The starting design is a 70-residue minibinder that pairs one of its strands with a strand of its target, the probable chemoreceptor glutamine deamidase CheD from Burkholderia pseudomallei.

Target sequence: MSGLPIATNLYFDAHFHRHGVKLLPNEFYTTREDMVLVTVLGSCVAACLHDPIGRIGGMNHFMLPDDGADPSAAASESMRYGAYAMEVLINELIKAGGRRERFEAKVFGGAAVLAGMTTINIGDRNADFVRRYLALERIRITAEDLQGVHPRKVAFMPHTGQAMVKKLRVQAPDVAAREAALAREAVDPHGERAPRVRPRVELFGTPAPKAQAKPRIELFGMRATQPATRKQEA

Starting binder sequence: MEAKVVLSSELRGEDIELYETVEYDGKPVRLLIEKRGERVKVFLVVNDDGDDDIDNHWYIPILVEVRRED

Co-folded model of the target and the binder:
Amino acid sequence: MSGLPIATNLYFDAHFHRHGVKLLPNEFYTTREDMVLVTVLGSCVAACLHDPIGRIGGMNHFMLPDDGADPSAAASESMRYGAYAMEVLINELIKAGGRRERFEAKVFGGAAVLAGMTTINIGDRNADFVRRYLALERIRITAEDLQGVHPRKVAFMPHTGQAMVKKLRVQAPDVAAREAALAREAVDPHGERAPRVRPRVELFGTPAPKAQAKPRIELFGMRATQPATRKQEA
Amino acid sequence: MEAKVVLSSELRGEDIELYETVEYDGKPVRLLIEKRGERVKVFLVVNDDGDDDIDNHWYIPILVEVRRED
């Protein structure tokens, strides 16, 4: 596990009633514990990976560096960075006993947080990358909330694979300012990191779930068998 | 245990945001349906207080499978 920082902002989350980790851009975190991983996304993306049998998961937070005006989809330095961010997360899960063939993914982010920020939609680039990467790696996406105009707060429980998203106000200037600053920094991707030696060896003897897992609602066969009234007469 | 929720709606237009109430396990639950072009997203509304402000809720994204009927 090299090059990308493991998230270090541990806290107790009063809403989810468990310990949590806040992820900043370029960070990742993996665990088997009953924890919540939280991040805020504008145009960046988060990939949440889960091994349902191994009961382990993790999350990252990244964006593709800006390659300037390269319109081709050829392998670029930014695509290499995105693949690296994903492989770091995947490899850490494998080291902890996860099996790549069992991984499921949930992906979030890629919003257009500033109208007219560029002629190239940075959020769309990030969203397209993560979809294509996971398809090529044969990791099934079981849920997504990508693109659109809302910044997002994401909460992911790695031990169960449950994810929740909160859509933030469209005008969230603190998120937009942070994303713009991050995009400028990403133009210089040689980020020199001080070594962060953090023991991540967690001894997992048994799963000890404290919260009851709620059944997931799965929609199959979503069809237009009859027009439903779209009007909310709440 | 297995639950199937079938939503049948005519989604016209390119950008749609609407709430739909369905029954699950004897209780009403509210879904948020978003359509952007050809992509459809469905979310379970968590801690629903009936408010239609999209930014006041947590959502659980639901796996969507779109099937074309002949």

All structures and binding effects here come from computation, and none from experiment.

Binder Y59 makes a backbone hydrogen bond with target V165, while binder W58 nestles among target F16, K153, A155 and M164 through K166. Binder F43 lies across target D145, V165 and K167, and binder E34 and K41 form salt bridges with target K167 and D145, respectively.

Each step alters the template, the best design so far, and its changes are dropped unless stated otherwise. Residues belong to the binder unless marked as the target's.

What does R68F do in the last strand, where the arginine has no lasting contact with the target? It is predicted to strengthen binding and enters the template. F68 makes no lasting contact either, but the binder shifts, bringing M1, Y24 and V29 against target L219. The benefit is presumably indirect.

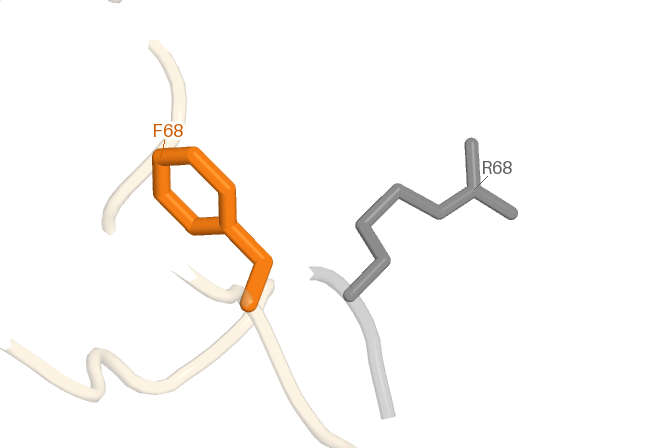
R68F is shown with the old side chain gray and the new one orange; target residues, blue in close-ups, are too distant to appear here. In every panel, a dashed line is a polar contact in that particular model; a bond that most other predictions lack is treated as absent in the text.

What follows from E14Q, V22L and R39Q, when loop residue E14 pairs with target K210, strand residue V22 touches target I217 and L219, and R39 pairs with target E144 near target R131? Predicted binding is essentially unchanged. Q14 grazes target R196, L22 meets target V201, L203 and P215, and Q39 hydrogen-bonds to the backbone of target L146. These contacts may offset the lost salt bridges.

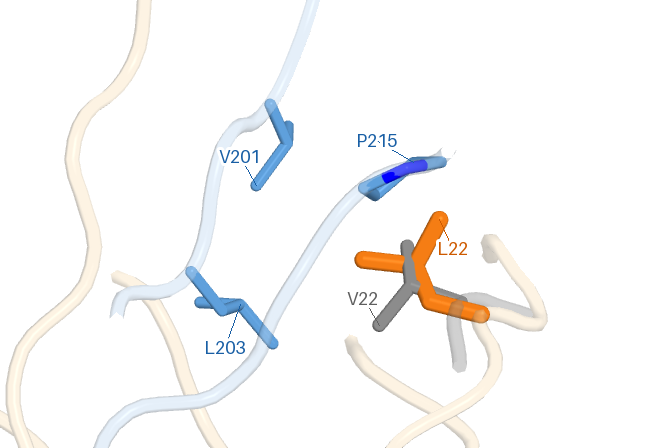
V22L is shown with target V201, L203 and P215.

How do W58F and I60M fare, given the tryptophan's broad contacts and I60's place against target M164? The predicted effect is strongly negative. F58 keeps most of those neighbours and adds target H15 but loses target A155, while M60 touches target Q162, M164 and M222. The smaller ring probably fills the site less well, though the flexible methionine may share the blame.

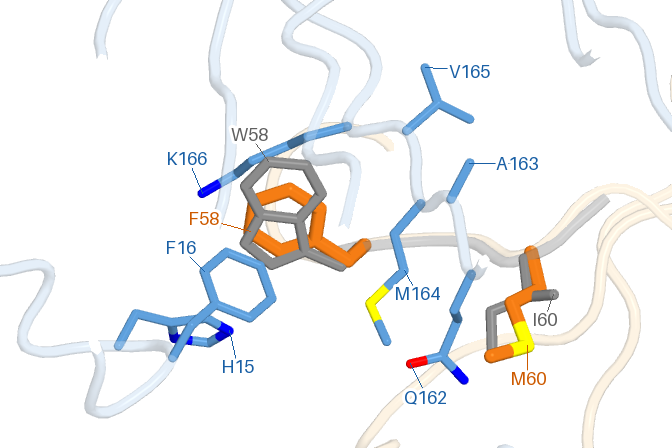
W58F and I60M appear with target H15, F16 and Q162 through K166.

What about the strand changes V6W and I33Y, where V6 pairs its backbone with target R216 and I33 rests on target I217? They are predicted to weaken binding slightly. Both contacts survive, with W6 adding target E218 and Y33 adding target P215. Accommodating the larger rings may cost packing elsewhere, as I54 leaves target H150.

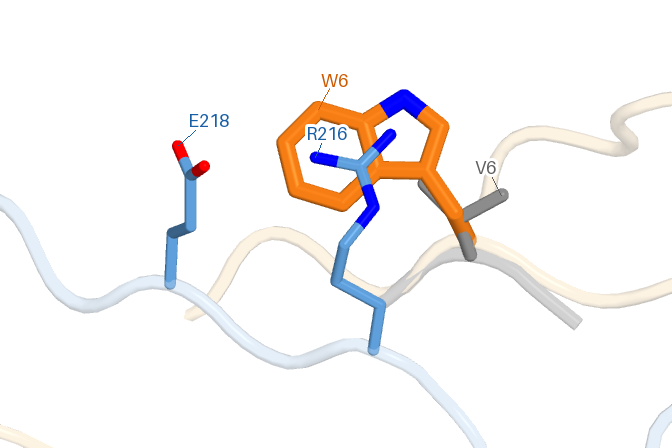
V6W is shown with target R216 and E218.

In the binder's sheet, V29 touches target L219, E34 pairs with target K167, and Y59 lies on target V165 and K167, so what do V29L, E34V and Y59M do? Their predicted effect is negative. The binder sits differently, with L29 on target F220. M59 holds on to target V165, but neither it nor V34 engages target K167, a plausible cause.

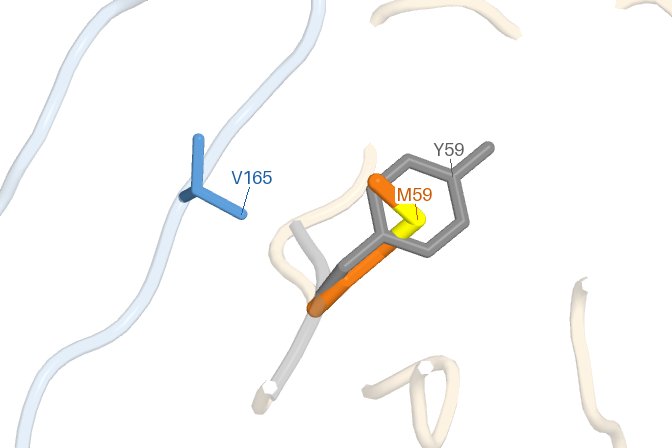
Y59M appears beside target V165.

What comes of V6I, D55T and H57K, when V6 pairs with target R216, loop residue D55 touches target L168, and H57 skims target V165 through K167? The predicted effect is slightly positive, and all three join the template. I6 has no stable partner, K57 remains peripheral, and T55 touches target L168 and R169. The loop may be seated better, since N56 gains a backbone hydrogen bond with target K167.

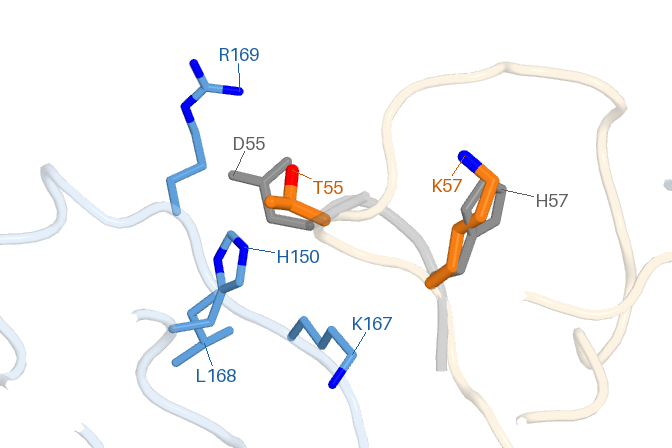
D55T and H57K are shown with target H150 and K167 through R169.

Do E2K and L63N matter, given E2's salt bridge to target R140 and loop residue L63's contact with target T142? The predicted effect is about neutral. K2 loses the bridge, and N63 only brushes target R140 and T142. New contacts from A3 and I6 near the target's C-terminus may compensate.

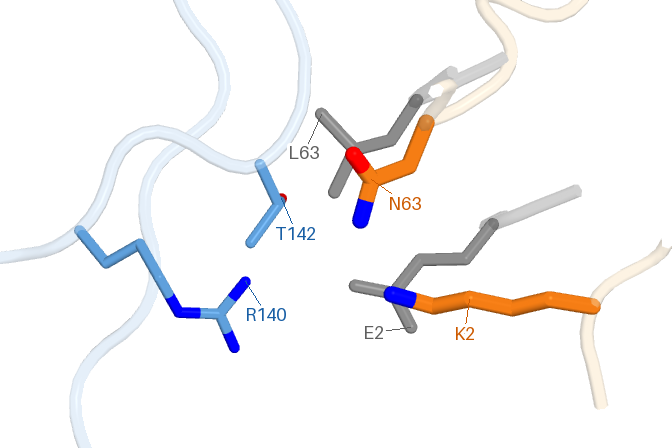
L63N and E2K appear with target R140 and T142.

What happens with E17R and Y19F in the second strand, where E17 hardly reaches target H150 and Y19 has no regular partner? The pair is predicted to strengthen binding and is carried forward. The binder adopts a different placement, with R17 forming a salt bridge to target E179 and a hydrogen bond to its backbone. F19 stays out of contact, so charge pairing is an appealing explanation, though neither change is tested alone.

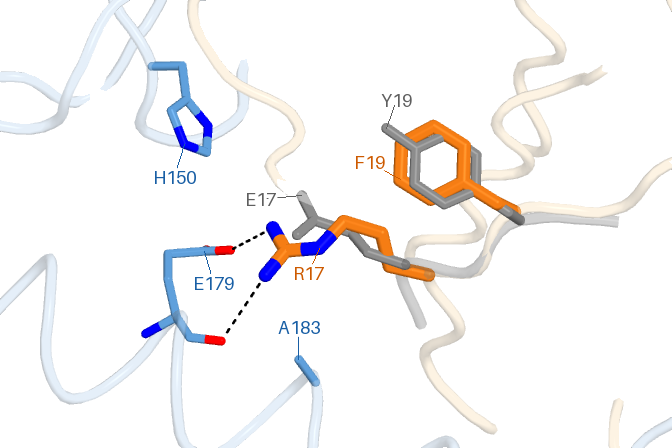
E17R and Y19F are shown with target H150, E179 and A183.

With I6 now paired against target R200, L44 off the interface and loop residue V46 on target M164 and I217, what do I6D, L44S and V46Q do? They are predicted to weaken binding greatly. The complex rearranges, D6 pairs with the backbone of target E218 and L219, and Q46 keeps only target M164. Making three hydrophobic positions polar may disturb both the interface and the binder's fold.

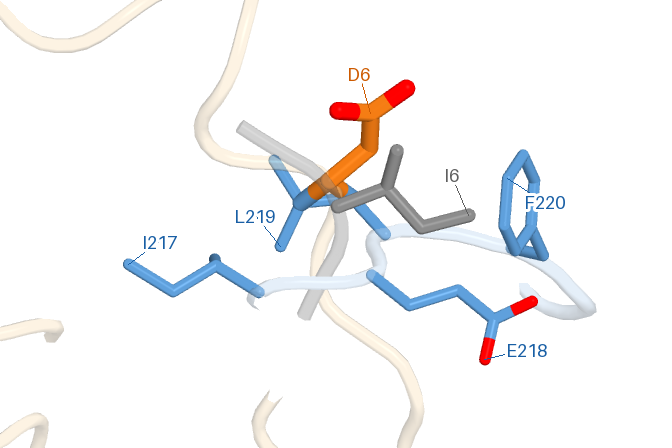
I6D appears with target I217 through F220.

How do I6L, R39F and I54H compare, when the old side chains rest on target R200, R131 and H150, respectively? The predicted effect is negative. L6 keeps the backbone bond to target R200 without the packing, F39 stays on target R131, and H54 adds a hydrogen bond to target H150. These modest local differences do not clearly explain the decline.

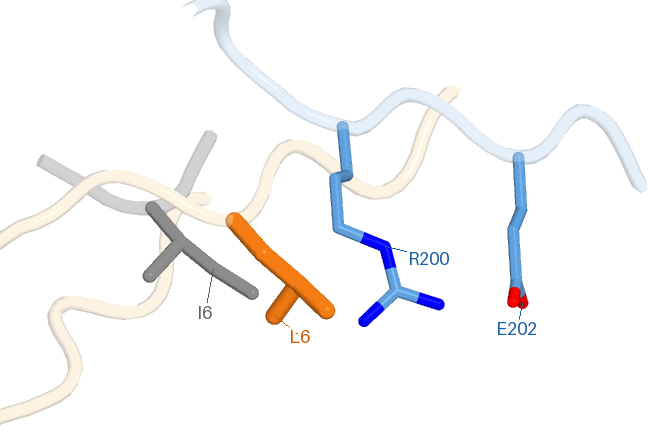
I6L is shown with target R200 and E202.

What of E14W and R39D, where E14 now lacks a partner and R39 lies against the similarly charged target R131? Together they are predicted to weaken binding. W14 spreads over target E185 through H190, but D39 forms no lasting contact, and V5 loses target V201. The lost packing may outweigh what the tryptophan adds.

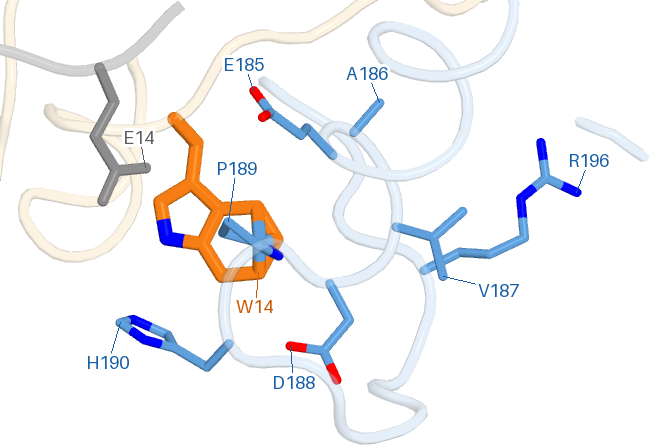
E14W appears with target E185 through H190 and R196.

A3 skims target V201 through F204, I6 pairs with target R200, and K57 grazes target V165 through K167, so how do A3Y, I6N and K57W fare? Their predicted effect is negative. W57 remains marginal, Y3 meets target L219, and N6 bonds to target E218. The first strand has switched to another target segment, perhaps a poorer match.

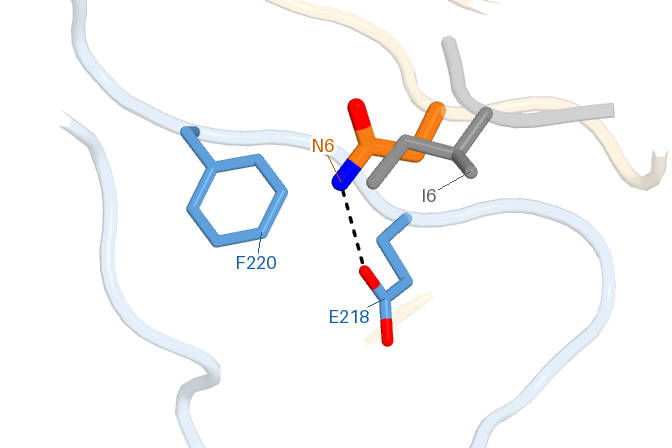
I6N is shown with target E218 and F220.

What results from V5E, E14W and E69D, given that V5 touches target V201, E14 is free and E69 pairs with target R200? Binding is predicted to weaken. None of the new residues holds a contact, and M1 and E2 let go of target L203 and F204. Putting a charge at the hydrophobic V5 contact is one likely cause.

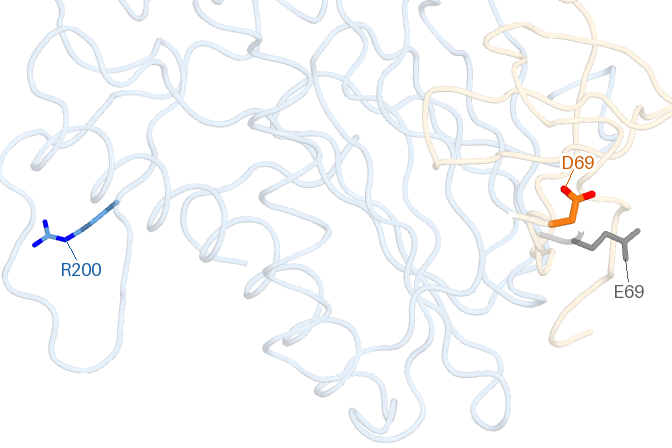
E69D appears with target R200.

What does Y24Q alone do, when this second-strand tyrosine lies on target L203 and P207 and hydrogen-bonds to the backbone of target G205? The predicted effect is negative. The binder settles differently, with Q24 against target M222. Glutamine can donate a hydrogen bond, but apparently cannot replace the ring's packing.

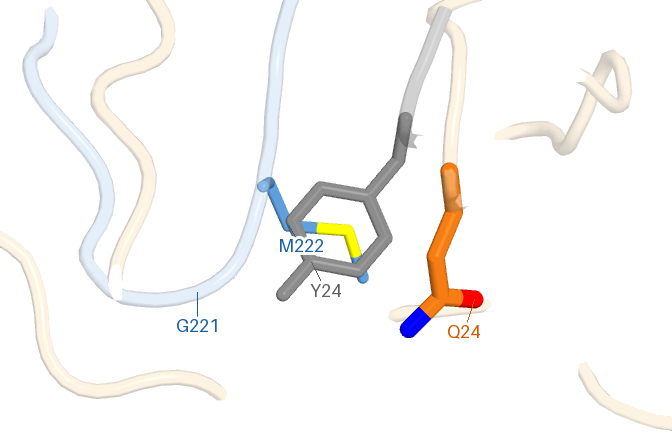
Y24Q is shown with target G221 and M222.

How do E2V, T55R and Y59L fare, where E2 pairs with target F204, T55 touches target L168 and R169, and Y59 covers target K167? A large negative effect is predicted. V2 moves to target F220, R55 sits against target R169, and L59 keeps only its backbone bond to target V165. Repulsion between the arginines and lost aromatic packing could both contribute.

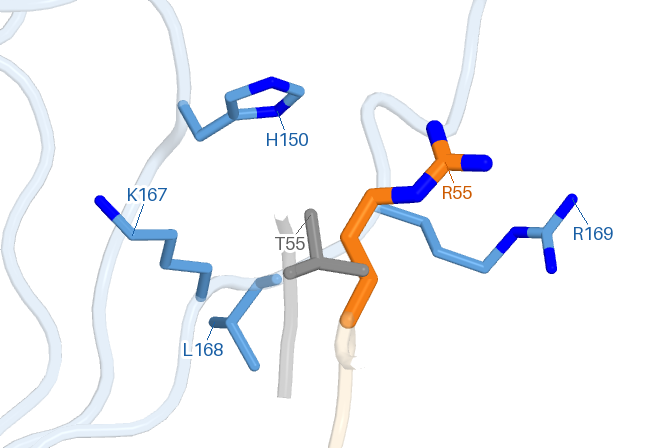
T55R appears with target H150 and K167 through R169.

What does N56Q do at a loop position whose backbone bonds to target K167? Predicted binding stays about level. Q56 retains that bond and also touches target R169. A backbone interaction is probably indifferent to this small extension of the side chain.

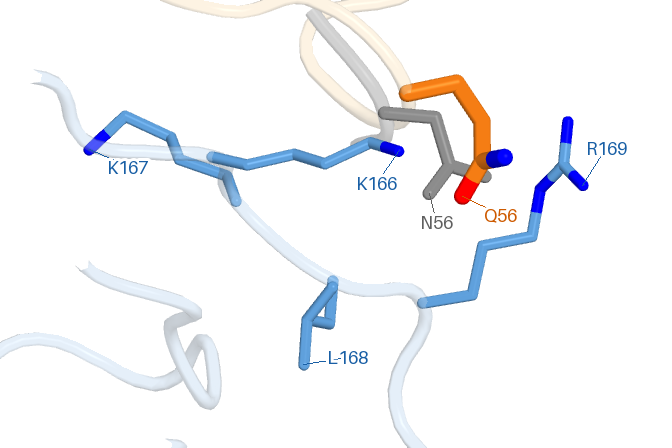
N56Q is shown with target K166 through R169.

And R36V, in the third strand, where the arginine pairs with target E179 but also lies near the positive target R178? It is predicted to weaken binding. V36 has no stable contact, and M1 and E2 switch partners as the binder shifts. The salt bridge seems worth more than relief from the neighbouring charge.

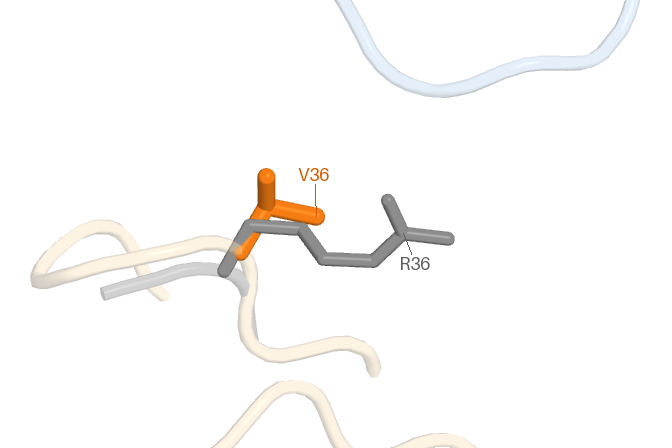
R36V is shown with no target residue near enough to draw.

What do I16F, E34Q and E69D bring, when I16 brushes target A186 and the glutamates pair with target K167 and R200, respectively? The predicted effect is roughly neutral. F16 bonds to the backbone of target H190 and touches target P195 and P199, while Q34 hydrogen-bonds to target K167. These contacts may balance the salt bridges lost at binder positions 17, 34 and 69.

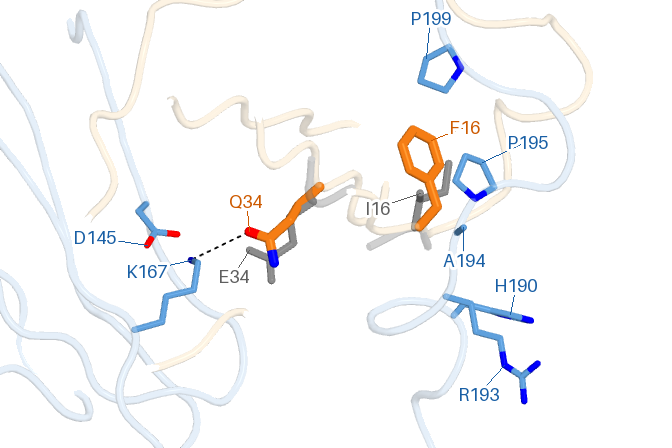
I16F and E34Q appear with target residues including K167, H190, P195 and P199.

The best design overall carries V6I, E17R, Y19F, D55T, H57K and R68F, and their combined predicted effect relative to the start is strongly positive.

Final binder sequence: MEAKVILSSELRGEDIRLFETVEYDGKPVRLLIEKRGERVKVFLVVNDDGDDDITNKWYIPILVEVRFED

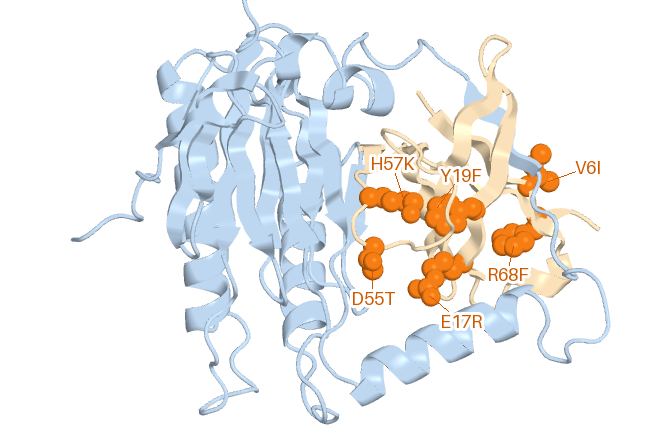
The final complex has the target in pale blue and the binder in pale orange, with side chains that differ from the start as orange spheres.

Against CheD, the predictions favor an aromatic centre on the target strand around V165: a large ring at binder W58, with F43 and Y59 against target K167. Backbone bonds from N56 and Y59 secure this region. Around it, they favor K41 opposite target D145, a hydrogen-bond acceptor at binder position 34 for target K167, and a small neutral residue such as T55 beside target R169.

In the confidently modelled final complex, the binder's first strand also pairs with target R200 through F204, while hydrophobic V5, V22, L31 and I33 and aromatic Y24 cover target V201 and L203. R17 and R36 supply positive charges for target E179 on a neighbouring helix.

Single changes argue most directly against removing the Y24 ring or the R36 charge. With less certainty, because the changes come in groups, the predictions also disfavor shrinking W58, replacing the Y59 ring, making V5, I6, L44 or V46 polar, and placing arginine beside target R169.